Engineer: The target is the PTS mannose transporter subunit IIA from Exiguobacterium: MEGTEELTLEQMAFMMILHSGNARSTIQEAIQTYKNGSYEAFEAQLATAREQLKEAHQTHFGQIQKEANGEKTDMSLLLLHAEDHLMSTQTMLDLTASLIEMMEQKIVNPNQEG

The starting design is a 71-residue minibinder: SPLLKLAGMIKKAVNDPGVNAEQLYDILFTVDYLIAKFEGSGDTDEEDIEAYEMLLELKELILEKIEEFNN

Predicted structure:
Amino acid sequence: MEGTEELTLEQMAFMMILHSGNARSTIQEAIQTYKNGSYEAFEAQLATAREQLKEAHQTHFGQIQKEANGEKTDMSLLLLHAEDHLMSTQTMLDLTASLIEMMEQKIVNPNQEG
Amino acid sequence: SPLLKLAGMIKKAVNDPGVNAEQLYDILFTVDYLIAKFEGSGDTDEEDIEAYEMLLELKELILEKIEEFNN
Repeated sequence: MEGTEELTLEQMAFMMILHSGNARSTIQEAIQTYKNGSYEAFEAQLATAREQLKEAHQTHFGQIQKEANGEKTDMSLLLLHAEDHLMSTQTMLDLTASLIEMMEQKIVNPNQEG
Repeated sequence: SPLLKLAGMIKKAVNDPGVNAEQLYDILFTVDYLIAKFEGSGDTDEEDIEAYEMLLELKELILEKIEEFNN
């Protein structure tokens, strides 16, 4: 998480929004990939989305460390929006992964090749 | 200035060839927040004023790009 230059809380919030948005875009593309018939390519794109979201979580952790080290900040709408965006995207990723895995098992093998 | 650096980061995101409408709405939220905060601040720093002017231009560009997706 440490860079050579510390980010302000607003810069951190924007980075969280940006990384979460990139992950959302990747998830949406992955869904289209599955609809076009490739579960293997979908899984690869979902792994990409996980890495993008991991970057958002790492940025968020940097904010938590600033507050734990005594840097008091007011809750701002920008920060609230960034945290909402991160958490909703994590939910979207987790749900997409679970639902499409279930659908793939039913389409390819109705009795589940487990 | 941290604000000018942030405005530059936003400009890069807006001009990314892969940007979509959902991402532009997310960026617009940040731009609107920063514009409102600056207008309420009484901040007279020259670099912060430069950043504010850039954010105003970026808002217009974002709105134009969103309109293109909606047509």

How does it sit on the target?

Analyst: All structures and binding effects here are computed and would need experimental confirmation. On binder helix 1, Pro2 meets target Thr8 and Gln11, while Leu6, Met9 and Ile10 gather around target Phe14. On helix 2, Glu22, Gln23 and Asp26 make polar contacts with target Arg24, Asn22 and His85, respectively. Binder Phe29, Thr30 and Tyr33 lie against target Leu78, and Lys37 pairs with target Glu10.

Engineer: True or false: glutamate in place of the binder's Leu63 would boost affinity.

Analyst: False; predicted affinity stays level. Neither side chain makes lasting contact with the target from this position on helix 3. The starting design remains the parent sequence, the best so far, on which each variant is built.

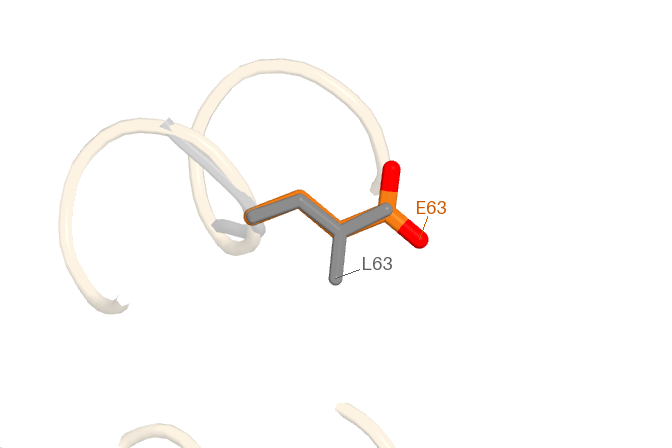
Glutamate (orange) in place of Leu63 (gray), with no target residue, otherwise blue, close enough to draw. Dashes in these pictures mark polar contacts in a single prediction; the text goes by what most predictions agree on, which may be fewer bonds.

Engineer: What is the expected outcome of threonine in place of Lys5, glutamate in place of Leu6 and aspartate in place of Glu22?

Analyst: Probably greatly diminished binding, with no reliable pose. Glutamate may put a charge against target Phe14, where leucine fits, and the shorter aspartate may fall short of target Arg24 and Gln28. The individual effects cannot be separated.

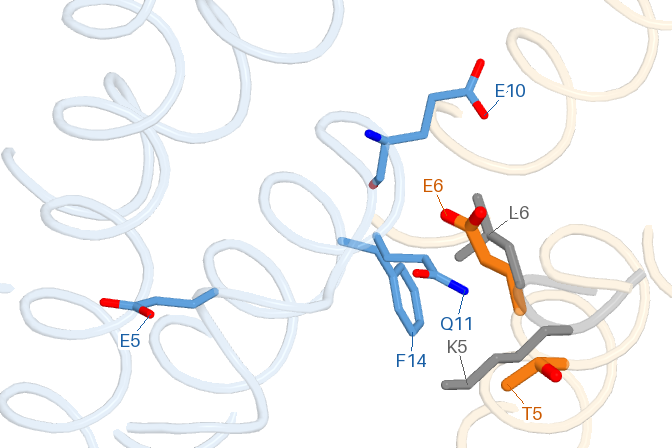
Glutamate in place of Leu6 and threonine in place of Lys5, with target Glu10, Gln11 and Phe14.

Engineer: Does valine in place of Pro2 give the target a stronger partner than the parent sequence?

Analyst: No, a far weaker one is predicted. Proline rests against target Thr8 and makes a backbone hydrogen bond to target Gln11, whereas the valine variant cannot be placed with confidence. Proline's rigid ring may shape the start of helix 1 for those contacts.

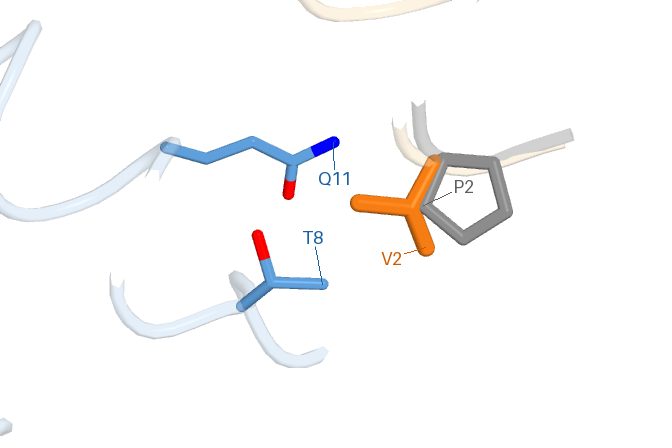
Valine in place of Pro2, overlaid on the parent's pose, with target Thr8 and Gln11.

Engineer: Classify binding with aspartate in place of Glu68 as increased, decreased or unchanged.

Analyst: Unchanged, by prediction. Both acids sit on helix 3 without engaging the target, and the parent sequence stays.

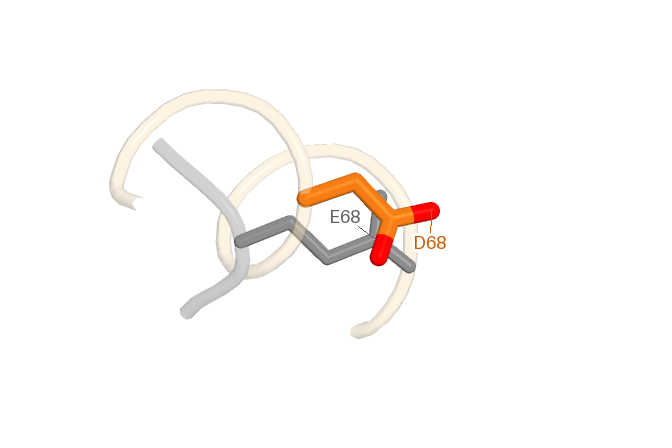
Aspartate in place of Glu68, with no target residue near enough to show.

Engineer: True or false: valine in place of Asp26, aspartate in place of Thr30 and arginine in place of Lys37 would boost affinity.

Analyst: False; predicted affinity goes down, and the pose is uncertain. Valine cannot keep aspartate's hydrogen bond to target His85, and a charge at position 30 may suit target Phe14 and Leu78 poorly. Arginine at least preserves the charge that pairs with target Glu10.

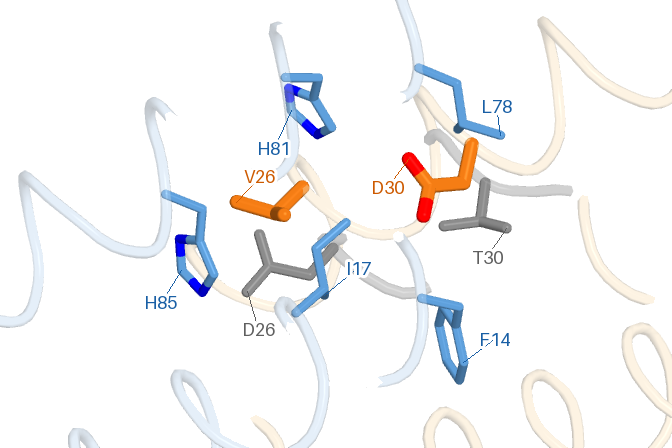
Aspartate in place of Thr30 and valine in place of Asp26, with target Phe14, Leu78 and His85.

Engineer: What is the expected outcome of glutamate in place of Tyr33?

Analyst: Probably improved binding. Tyrosine lies against target Leu78, while glutamate only grazes target Met75 and Leu77. Nearby, however, binder Leu34 and Lys37 now meet target Met75, and Lys37 gains a salt bridge to target Asp74. Removing the bulky ring may let this end of helix 2 settle against the target's loop. This variant becomes the parent sequence.

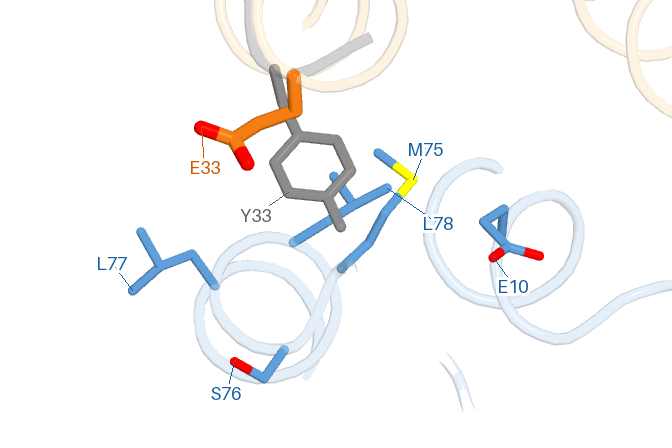
Glutamate in place of Tyr33, with target Met75, Leu77 and Leu78.

Engineer: Do glutamine in place of Leu6, proline in place of Asp26 and asparagine in place of Ile27 make a stronger partner?

Analyst: No, a much weaker one is predicted, without a dependable pose. Proline could distort helix 2 and forfeits aspartate's hydrogen bonds to target His81 and His85. The other substitutions put polar amides where hydrophobic side chains border target Phe14.

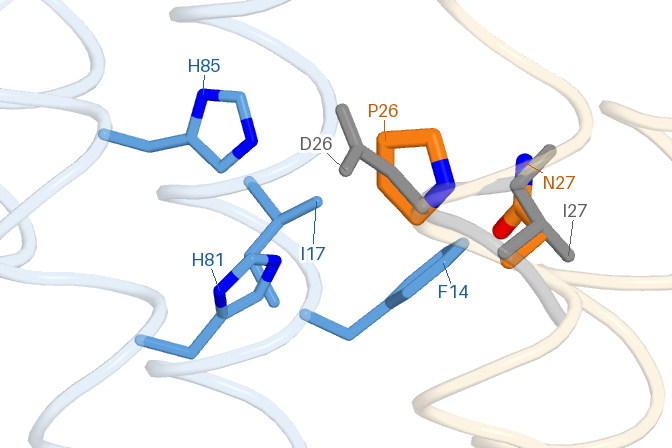
Proline in place of Asp26 and asparagine in place of Ile27, overlaid on the parent's pose, with target Phe14, His81 and His85.

Engineer: Classify the effect on binding of isoleucine in place of Phe29.

Analyst: Decreased, in the prediction. The ring lies against target Leu77, Leu78 and His81, whereas isoleucine holds no lasting contact, probably for lack of reach and flat surface. Binder Ala13 gains contact with target Leu18, but Pro2 loses its hold on target Thr8.

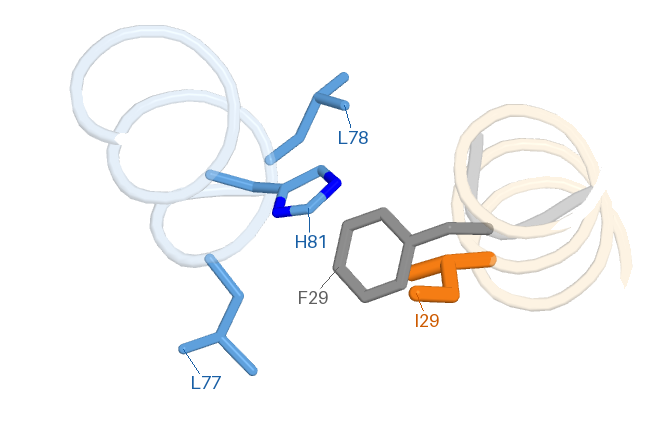
Isoleucine in place of Phe29, with target Leu77, Leu78 and His81.

Engineer: True or false: serine in place of Lys5, asparagine in place of Leu6 and valine in place of Leu34 would raise affinity.

Analyst: False; computed affinity falls sharply, and no clear pose emerges. Binder Lys5 only brushes target Gln11, so likelier causes are the loss of leucine's packing against target Phe14 at position 6 or target Met75 at position 34.

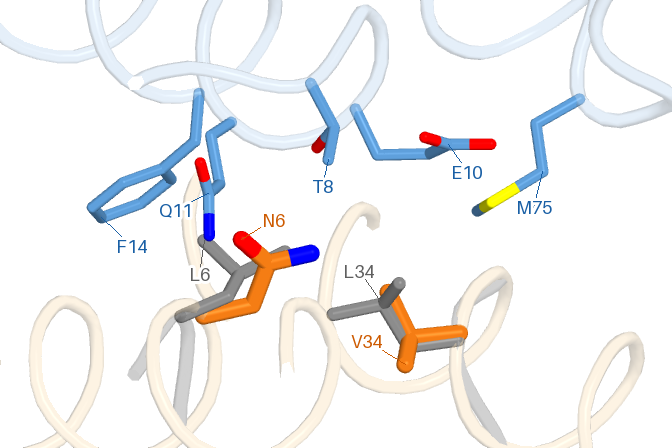
Asparagine in place of Leu6 and valine in place of Leu34, overlaid on the parent's pose, with target Gln11, Phe14 and Met75.

Engineer: What is the expected outcome of arginine in place of Asn20?

Analyst: Probably diminished binding. This loop asparagine hardly reaches target Ser25. Arginine lies against that serine, hydrogen-bonds to it and forms a salt bridge with target Glu29, so the contacts do not explain the decline.

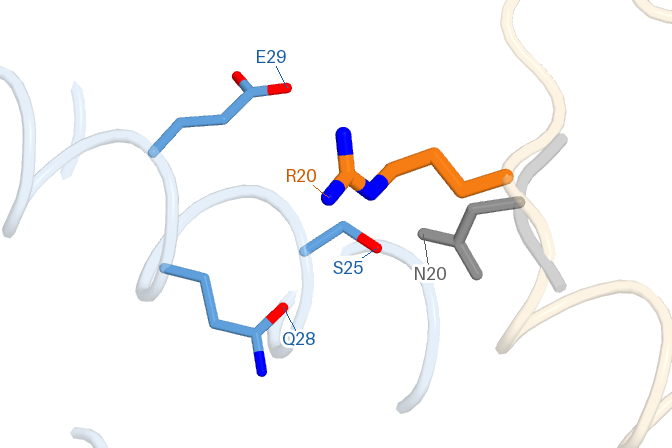
Arginine in place of Asn20, with target Ser25, Gln28 and Glu29.

Engineer: Do methionine in place of Leu6, aspartate in place of Asn20 and tyrosine in place of Gln23 give the target a stronger partner?

Analyst: No, the prediction is a far weaker one whose placement is unresolved. Tyrosine may disrupt glutamine's hydrogen bond to target Asn22, and flexible methionine may fit target Phe14 less snugly than leucine, but no single cause is isolated.

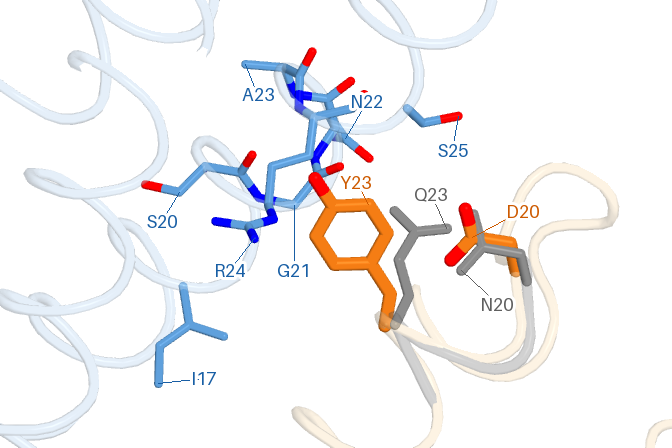
Tyrosine in place of Gln23 and aspartate in place of Asn20, overlaid on the parent's pose, with target Gly21, Asn22 and Ser25.

Engineer: Classify the effect on binding of valine in place of Thr30.

Analyst: Increased, as modelled. Both side chains nestle against target Phe14 and Leu78. Valine has much the same shape but carries a methyl where threonine has a hydroxyl, which probably suits these hydrophobic neighbours better. It joins the parent sequence.

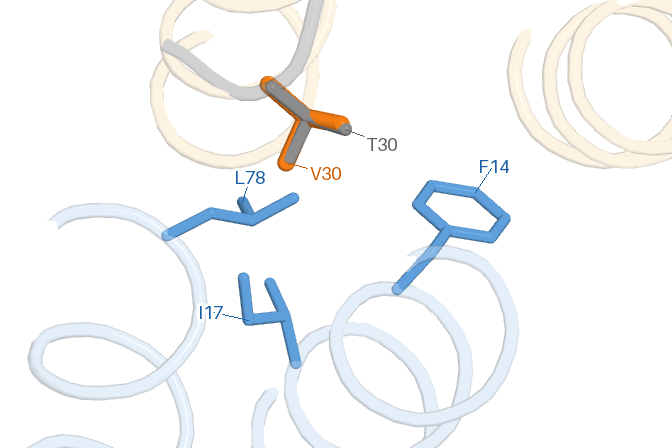
Valine in place of Thr30, with target Phe14, Ile17 and Leu78.

Engineer: True or false: asparagine in place of Leu6, asparagine in place of Gln23 and leucine in place of Phe29 would boost affinity.

Analyst: False; predicted affinity drops steeply, leaving no trustworthy pose. Position 6 turns polar beside target Phe14, position 23 has less reach toward target Asn22, and position 29 loses its ring against target Leu78 and His81. Any of these could contribute.

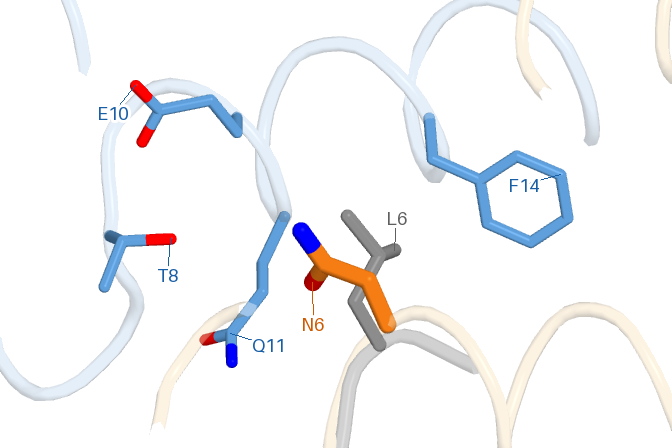
Asparagine in place of Leu6, overlaid on the parent's pose, with target Glu10, Gln11 and Phe14.

Engineer: What is the expected outcome of threonine in place of Val19, lysine in place of Gln23 and phenylalanine in place of Ile27?

Analyst: Probably improved binding. Phenylalanine keeps isoleucine's contact with target Phe14 and extends to target Leu18, plausibly covering more hydrophobic surface. Lysine retains the contact with target Gly21 and the hydrogen bond to target Asn22, and now lies along that asparagine too. Binder Phe29 regains contact with target Leu77, while loop position 19 stays unengaged. No substitution earns the credit alone, and all three enter the parent sequence.

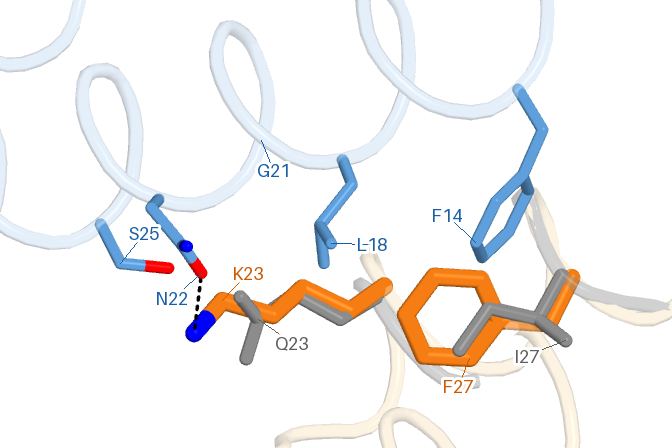
Lysine in place of Gln23 and phenylalanine in place of Ile27, with target Phe14, Leu18, Gly21 and Asn22.

Engineer: Does alanine in place of Leu6 make a stronger partner?

Analyst: No, a far weaker one is expected. Leucine spans target Glu10, Gln11 and Phe14, while alanine merely skims Gln11, and binder Phe29 loses touch with target Leu77. Since alanine favors helices and is the only substitution, the loss probably reflects leucine's missing bulk.

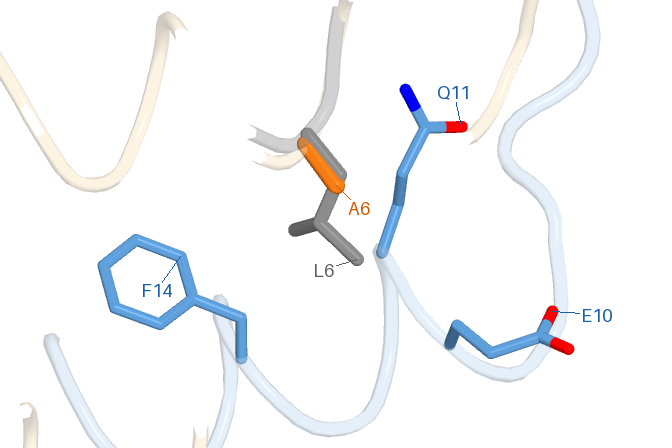
Alanine in place of Leu6, with target Glu10, Gln11 and Phe14.

Engineer: Classify the effect on binding of glutamine in place of Lys23.

Analyst: Unchanged, by prediction. Glutamine still meets target Gly21 and hydrogen-bonds to target Asn22, though it packs less against the latter, and binder Asn20 loses a hydrogen bond to target Ser25. Lysine stays in the parent sequence, but this reversal suggests that the earlier gain owes more to Phe27 or Thr19.

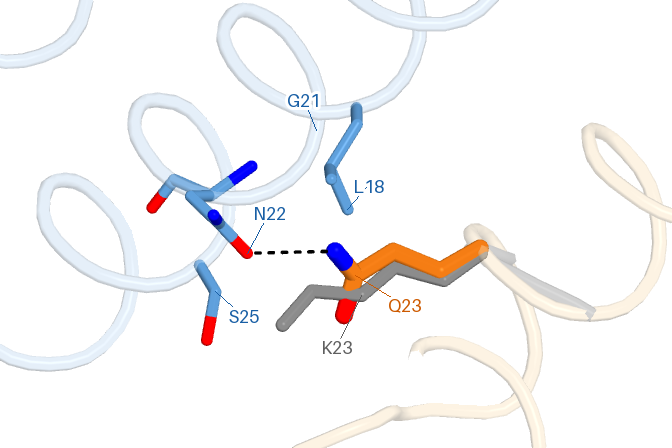
Glutamine in place of Lys23, with target Gly21, Asn22 and Ser25.

Engineer: True or false: asparagine in place of Lys23, tyrosine in place of Asp26 and valine in place of Leu34 would raise affinity.

Analyst: False; modelled affinity is much lower, with no settled pose. Tyrosine may crowd the spot where aspartate meets target Ile17 and His85. The shorter asparagine and valine may struggle to reach target Asn22 and Met75, respectively.

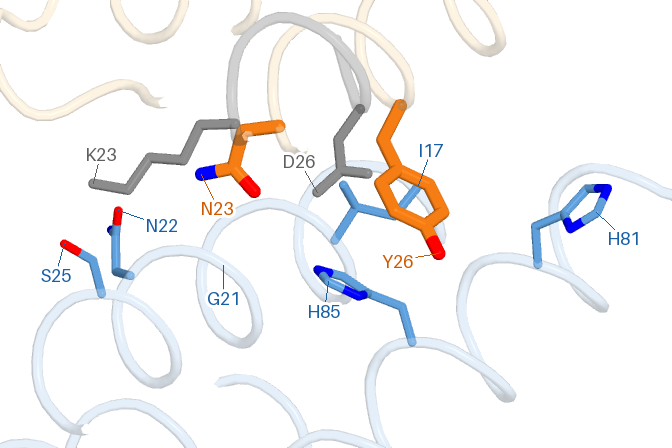
Tyrosine in place of Asp26 and asparagine in place of Lys23, with target Ile17, Asn22 and His85.

Engineer: What is the expected outcome of leucine in place of Ile10, proline in place of Phe27 and leucine in place of Phe29?

Analyst: Probably severely diminished binding, and the pose is in doubt. The variant gives up the rings facing target Phe14 and Leu18 and target Leu77, Leu78 and His81, and proline may kink helix 2. Any effect of reshaping position 10 beside target Phe14 is masked.

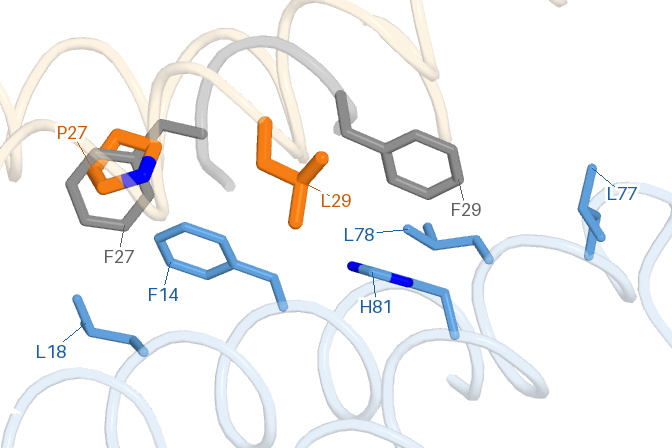
Leucine in place of Phe29 and proline in place of Phe27, with target Phe14, Leu18, Leu77, Leu78 and His81.

Engineer: Which design is best overall?

Analyst: The one with threonine in place of Val19, lysine in place of Gln23, phenylalanine in place of Ile27, valine in place of Thr30 and glutamate in place of Tyr33. It is predicted to bind far better than the start, with a confidently modelled interface.

Its sequence is: SPLLKLAGMIKKAVNDPGTNAEKLYDFLFVVDELIAKFEGSGDTDEEDIEAYEMLLELKELILEKIEEFNN

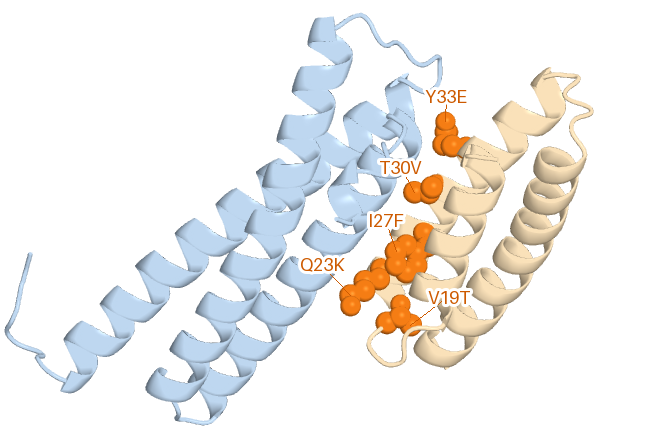
The final complex, with the target pale blue, the binder pale orange and side chains that differ from the start as orange spheres.

Engineer: What does this target want from a binder?

Analyst: The predictions favor hydrophobic cover over target Phe14, Leu18 and Leu78. Single substitutions support leucine's bulk at binder position 6, an aromatic ring at 29 and nonpolar valine at 30, along with proline at 2 beside target Thr8. Binder Met9, Ile10 and Phe27 complete that surface, though their contributions are not isolated.

Around it, the favored design keeps polar partners: Glu22 for target Arg24 and Gln28, lysine or glutamine at 23 for target Asn22, and Asp26 for target His85. Glutamate is preferred to tyrosine at 33, with binder Leu34 and Lys37 engaging the target's loop at Asp74 and Met75.

The predictions argue against shrinking binder Leu6, removing the ring of Phe29, valine at 2, and arginine at 20 despite its added contacts. Variants with a polar residue at 6, a replacement for Asp26 or proline within helix 2 also fare poorly, though always alongside other substitutions. The substitutions at 63 and 68 on helix 3 make little predicted difference.